Substitutions in a nanobody against a Streptococcus sobrinus Fis family transcriptional regulator

Target sequence (possibly one domain of the regulator): MPLVQLNRLVSLIHDNNFSRTNRIIFTYNTNGQDPNQKIYHKIVNTLDCTSIYCRSIEERKSELAMIIPLFLNQINIQCNTSILGFEPDALKEMIDFNWPGNFSQLSSIIKKLALESSSYYITQQQVVAALELERKAMQTNSYYKKTEQLIAEHKSLFEYTQDIVREVLEHNHGNQTKTAKQLGISRTTLWRYLKSK

Starting nanobody (VHH): QVQLQESGGGLVQAGGSLRLSCTYSGQISDHSVLGWFRQAPGKERETVATIPYRGDRTQYADAVKGRFTISRDNAKDTVYLEMNSLKPEDTAVYYCASMRLTLGGRPETNWGQGTQVTVSS

Co-folded model of the target and the binder:
Amino acid sequence: MPLVQLNRLVSLIHDNNFSRTNRIIFTYNTNGQDPNQKIYHKIVNTLDCTSIYCRSIEERKSELAMIIPLFLNQINIQCNTSILGFEPDALKEMIDFNWPGNFSQLSSIIKKLALESSSYYITQQQVVAALELERKAMQTNSYYKKTEQLIAEHKSLFEYTQDIVREVLEHNHGNQTKTAKQLGISRTTLWRYLKSK
Amino acid sequence: QVQLQESGGGLVQAGGSLRLSCTYSGQISDHSVLGWFRQAPGKERETVATIPYRGDRTQYADAVKGRFTISRDNAKDTVYLEMNSLKPEDTAVYYCASMRLTLGGRPETNWGQGTQVTVSS
Repeated sequence: MPLVQLNRLVSLIHDNNFSRTNRIIFTYNTNGQDPNQKIYHKIVNTLDCTSIYCRSIEERKSELAMIIPLFLNQINIQCNTSILGFEPDALKEMIDFNWPGNFSQLSSIIKKLALESSSYYITQQQVVAALELERKAMQTNSYYKKTEQLIAEHKSLFEYTQDIVREVLEHNHGNQTKTAKQLGISRTTLWRYLKSK
Repeated sequence: QVQLQESGGGLVQAGGSLRLSCTYSGQISDHSVLGWFRQAPGKERETVATIPYRGDRTQYADAVKGRFTISRDNAKDTVYLEMNSLKPEDTAVYYCASMRLTLGGRPETNWGQGTQVTVSS
């Protein structure tokens, strides 16, 4: 939300005393789209809000054993399923997963497990399979895949430098002078990286 | 609170058949699972067959597949267990149960009093 529109909204609420006749709830995501929490502090300081901090799964890891059955119950209601719980080893797999997508990811996976289960108890095998698919889906869209490729290649620093030099040279259509300038090296140094193959 | 009452147990010879009935009263959750369990002397209580209160996805223990059939008649508030090709190892007290997750996410089971099934060789 642009700051100008935020100022208008906050002024509207304050000047009309809407908080006296209404319960107004703001939700704020800490995903880094609000540098220095500028939007958060504007709302809290102008409207004198009570703040409730919703902890992430990482901050609540010890509570997952209790939280997961609550989500399962809600999914049973929402999807008209009759899942009675997780096997102990299945629950352990759910708790041990890192949940980079936090509670929305957790809820989505529980829903998938409940809808796909042929049993009234979710098995370890079902959980492992669902989480492996989830890991693969996350890997296809991140630079994380590039890092794994670099590690698996077992190349020396010199060899990686050669690869970078060749890629920049190709991008520059073979122009060695431009390539050397872009990389901050001499043409003699560039030639050394190119020749040692 | 769900209350359950079994009937139809008795003595039968091996290879014979019995039909157990379980009437239930009280408010059953739409997400409940109804089931038959058994406990032989000196053994732990084990699942025999289950059926959801809504839907038809039945499940059976391996020992009874093809011989036992669970069914439900919600108009009569009754769950049935049709037992065919009975074996002496099927001798047990048979219990009807209603199972659910509560709003707090805890499993809850309500049991009947049980009915004796004895299969003579």

Numbering runs sequentially along each chain, without an antibody scheme. The site on the target comprises a helical stretch from P69 to I77, the following loop from N80 to F86, and another loop around Y120. In the starting model, the nanobody's CDR1 sits where the helix meets the first loop, CDR2 gathers around target Y120, and CDR3 lies against the helix and target L84. All structures and binding effects here are computational estimates that experiments would have to confirm. Each candidate is built from, and compared with, the best design so far, called the working design.

1. D30I+R100T+G104L+G105P changes binder residues that only graze the target: D30 at S82, R100 at L84, and the glycines around P69 and L70. This variant is predicted to be strongly affinity-lowering and is dropped. It has no reliable pose to inspect. Glycine permits backbone angles that leucine and especially proline resist, so CDR3 may be distorted, though no single substitution can be blamed.

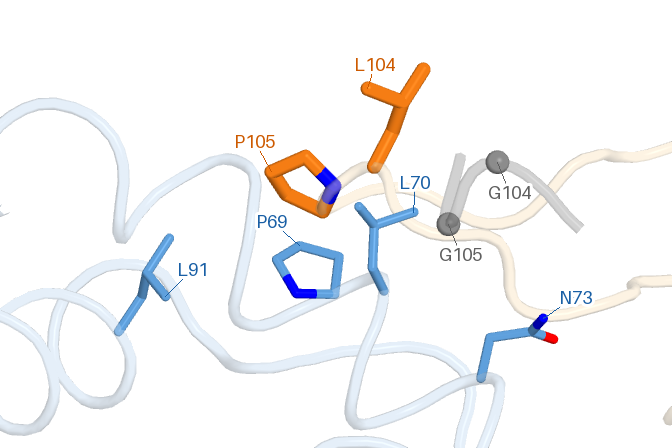
G105P and G104L overlaid on the earlier pose near target P69, L70, N73 and L91, with old side chains gray, new ones orange and target residues blue. Each close-up shows one of several predicted models, with close polar atoms joined by dashes; some don't hold up in repeat predictions, and the text doesn't count them.

2. L101Y puts an aromatic ring in place of the CDR3 leucine resting on target L72 and N73. Predicted binding deteriorates, so the leucine stays. The model cannot place this candidate with confidence. Perhaps the loop as it stands has trouble accommodating the larger side chain.

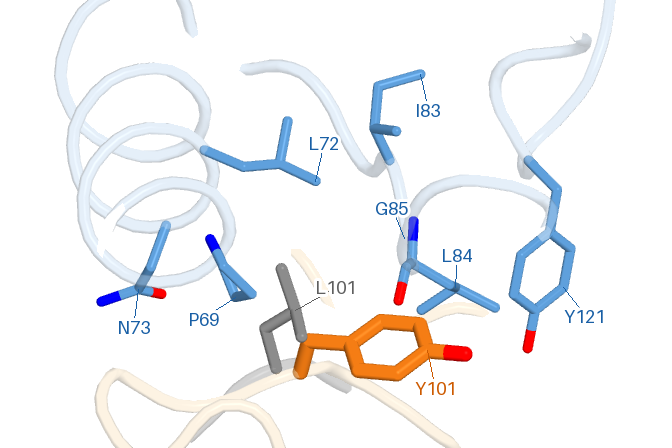
L101Y overlaid on the earlier pose near target P69, L72, N73 and L84.

3. D30E+P52D+L103M+G105S involves all three CDRs. Binder P52 leans on target Y120, while D30 skims S82, and L103 and G105 skim the helix. When these enter the working design, computed binding declines, and they are discarded. No dependable pose emerges. A charge beside the Y120 ring or a less flexible CDR3 could each be costly.

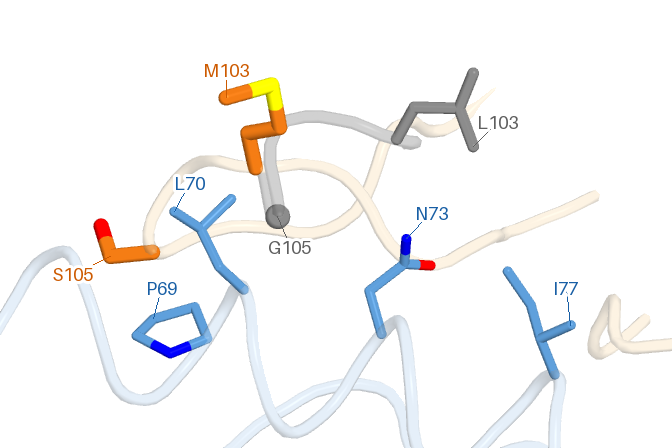
L103M and G105S overlaid on the earlier pose beside target P69, L70, N73 and I77.

4. P52A removes the CDR2 proline ring that touches target Y120. It is worth a look because it leaves predicted binding about the same; the working design keeps proline. A52 still contacts Y120 and adds a backbone hydrogen bond to it, and binder R57 now also rests against that tyrosine. The proline ring seems dispensable, although the added contacts bring no clear benefit.

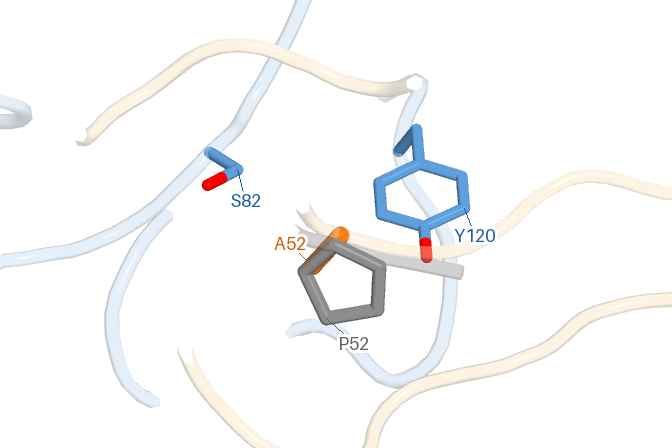
P52A with target S82 and Y120.

5. S29N+H31G+L101I+G104L alters CDR1 and CDR3. Binder H31 hydrogen-bonds to the backbone of target N76 and T81 and nestles against N76, I77 and N80. L101 meets target L72 and N73, G104 brushes L70, and S29 has no steady partner. Swapped into the working design, the set severely impairs modelled binding and is rejected. The pose is uncertain. Losing the histidine side chain is a plausible cause, but G104L also appeared in candidate 1.

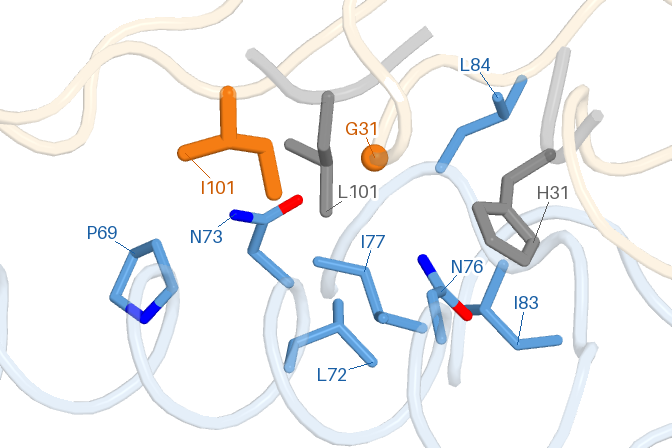
L101I and H31G with target L72, N73, N76, I77 and L84.

6. Q59N+M99I+L101I+T102L changes direct contacts. Binder Q59 hydrogen-bonds to the target S118 backbone, M99 covers L84, L101 meets L72 and N73, and the T102 backbone bonds to N73. The variant is predicted to be sharply affinity-lowering and is set aside. Without a trustworthy pose, one can only suggest that asparagine falls short of S118, or that isoleucine's branch near the backbone fits CDR3 poorly.

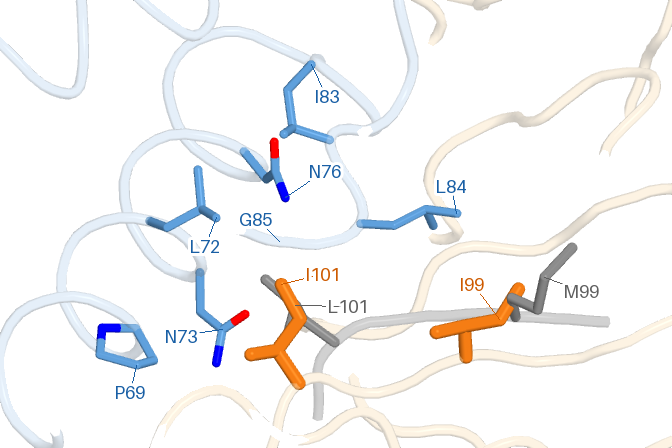
L101I and M99I with target P69, L72, N73 and L84.

7. I51V+R100H+G104L+G105V replaces marginal contacts: binder I51 with target Y120, R100 with L84, and the glycines with the helix. Computed binding deteriorates badly, leaving the working design unchanged. Again there is no reliable placement. The resemblance to candidate 1 suggests that these CDR3 residues matter for loop shape even though they hardly meet the target.

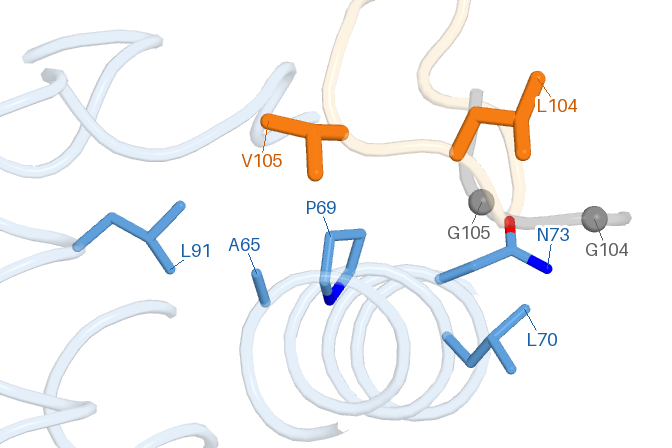
G105V and G104L overlaid on the earlier pose near target A65, P69, L70 and N73.

8. T50A trims a CDR2 threonine that sits against target Y120. When it is introduced, predicted binding improves, and this becomes the working design. A50 touches the same tyrosine, so the contacts alone do not explain the gain. A small nonpolar side chain may let the ring settle without burying a hydroxyl group.

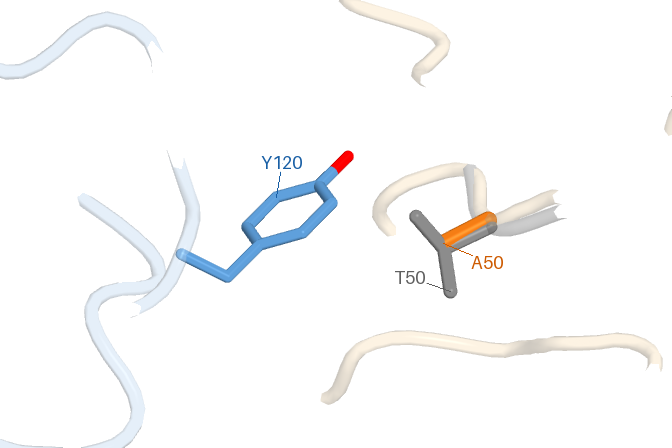
T50A with target Y120.

9. L101Y returns, now alongside A50, again replacing the leucine on target L72 and N73. It is worth a look because it impairs predicted binding despite a wider footprint, and it is not kept. Y101 reaches target P69, L72, N73, L84 and G85 and hydrogen-bonds to the P69 backbone. Binder L103 also settles on P69 and L70, and P107 on Y121. These additions do not account for the loss; strain in the loop might offset them.

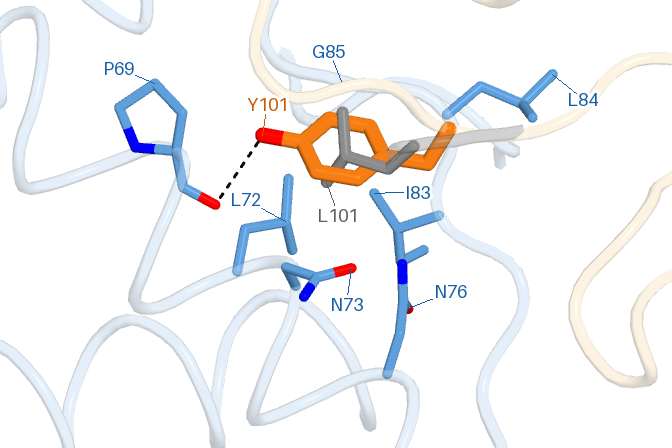
L101Y with target P69, L72, N73, L84 and G85.

10. T102I replaces a CDR3 threonine that only brushes target N73 in the current model. Swapped in, it weakens computed binding, so threonine stays. I102 makes the same glancing contact, which leaves the cause unclear. Possibly it exposes more hydrophobic surface beside a polar residue with nothing to bury it.

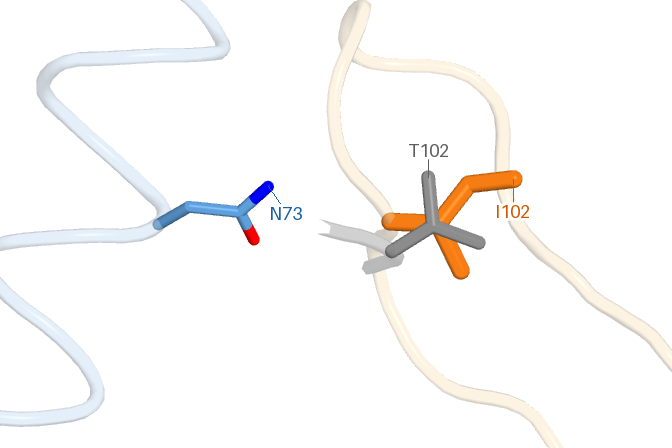
T102I with target N73.

11. L101Y+L103W+P107T remodels CDR3, where L101 rests on target L72 and N73, L103 skims L70 and N73, and P107 has no lasting contact. The variant is predicted to be affinity-enhancing, and all three substitutions join the working design. Y101 spreads over target P69, L72, N73, L84 and G85, while W103 lies along L70, N73 and I77. T107 touches L84 and hydrogen-bonds to its backbone and to Y121. Since L101Y alone is unfavorable, one or both partners appear to make the difference, perhaps through the indole covering the helix or the threonine anchoring the loop.

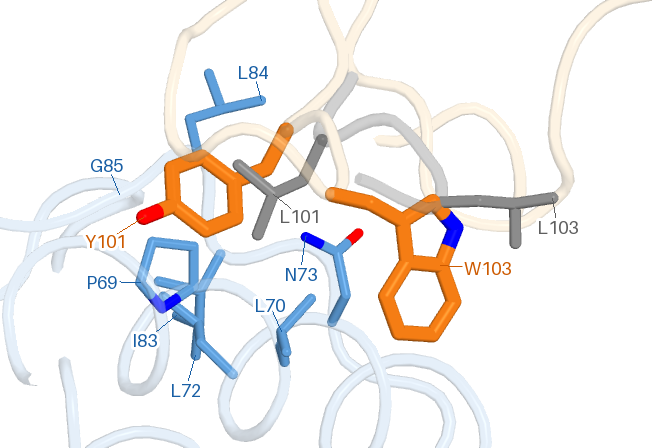
L101Y and L103W with target P69, L70, L72, N73 and L84.

12. H31L+I51V+T58S+T107V alters two polar contacts: binder H31 with the backbone of target N76 and T81, and T107 with L84 and Y121. I51 and T58 merely graze target Y120. Modelled binding deteriorates steeply, and the set is dropped. No convincing pose is found. Leucine and valine roughly preserve size but cannot form side-chain hydrogen bonds, suggesting that polarity matters at one or both positions.

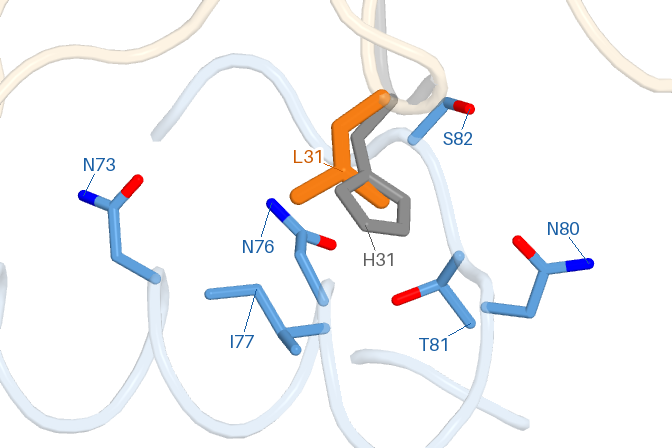
H31L overlaid on the earlier pose among target N76, I77, N80, T81 and S82.

13. Q59I replaces the CDR2 glutamine that bonds to the target S118 backbone and lies against Y120. When it enters the working design, predicted binding declines, so Q59 is retained. I59 keeps the Y120 contact but loses the hydrogen bond, which probably goes uncompensated in this background.

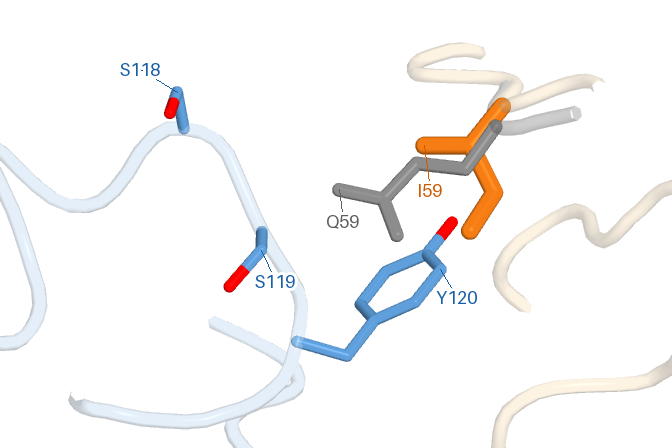
Q59I with target S118, S119 and Y120.

14. V33I+I51K+R100K+G105S enlarges binder V33, which touches target S82, L84 and Y120, and changes residues lightly contacting Y120, L84 and P69, respectively. Swapped in, it greatly impairs computed binding and is discarded. The nanobody shifts: I33 and K51 no longer reach Y120, and binder R57 and Q59 lose their hydrogen bonds to that loop. New contacts form, including S105 with target F86 and P88 and binder T47 with Y120, but apparently do not compensate. Extra bulk at 33 or charge at 51 may dislodge CDR2.

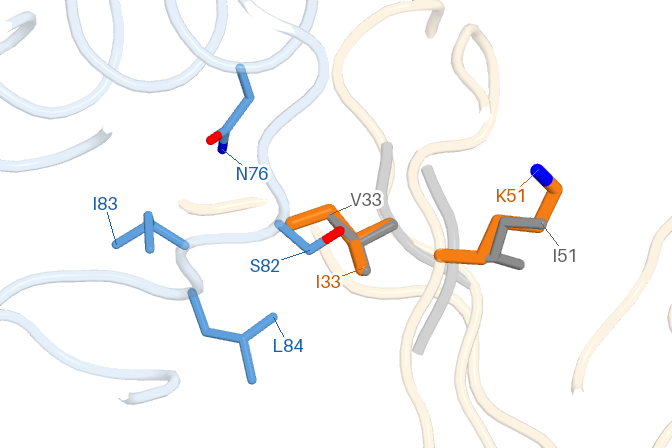
V33I and I51K near target N76, S82, I83 and L84, with the old binder overlaid on the new pose.

15. I51S+P52Q+Q59I+R106E mainly changes CDR2. Binder I51 brushes target Y120, P52 brushes S82 and Y120, Q59 bonds to the S118 backbone, and R106 has no steady contact. The variant is predicted to be affinity-enhancing and becomes the working design. Q52 hydrogen-bonds to target S82 and the N80 backbone, and through its own backbone to Y120. Binder R54 gains a backbone bond to N80, and R57 and I59 lie against Y120. S51 remains peripheral and E106 unengaged. Q52 bridging the two target loops is the likeliest explanation, given that Q59I alone is unfavorable, but no candidate isolates it.

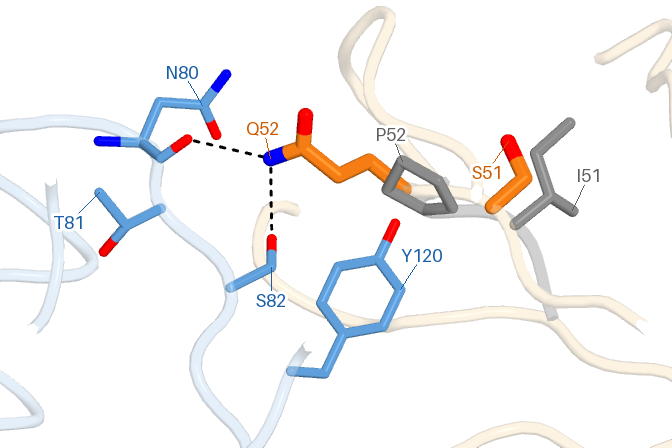
P52Q and I51S with target N80, T81, S82 and Y120.

The best design overall carries T50A+I51S+P52Q+Q59I+L101Y+L103W+R106E+P107T. Its predicted binding is far better than that of the starting nanobody, with moderate confidence in the modelled interface.

Final sequence: QVQLQESGGGLVQAGGSLRLSCTYSGQISDHSVLGWFRQAPGKERETVAASQYRGDRTIYADAVKGRFTISRDNAKDTVYLEMNSLKPEDTAVYYCASMRYTWGGETETNWGQGTQVTVSS

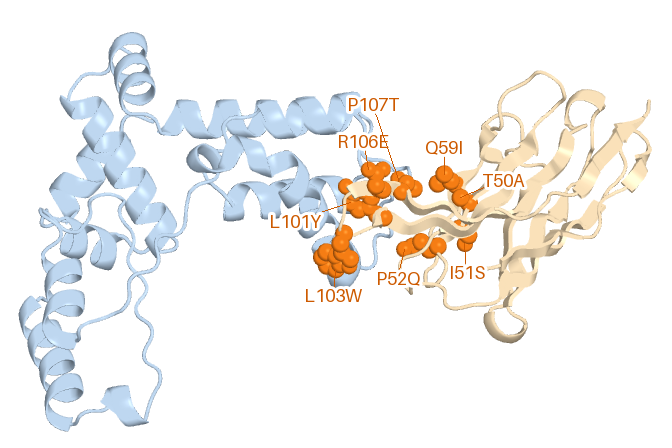
The whole final complex, with the target pale blue, the binder pale orange and side chains that differ from the start as orange spheres.

For this target, the predictions favor a binder that holds the helix and both loops together. Around target Y120, they favor a small nonpolar residue at binder position 50, with V33, R57 and residue 59 also against the tyrosine. Along the target's N76 to L84 stretch, the preferred design offers hydrogen-bonding side chains to exposed backbone: H31, Q52 and T107. Over the helix and L84 it uses the broad surfaces of binder M99, Y101 and W103, with T102 staying polar beside target N73.

Y101 and I59 are favored only in their combinations, so neither should be copied alone. The predictions also argue against sets that replace binder H31, R100, G104 or G105, although those positions are only ever changed alongside others. Added contacts are no guarantee of better predicted binding, and residues that scarcely touch the target may still shape the loops that do.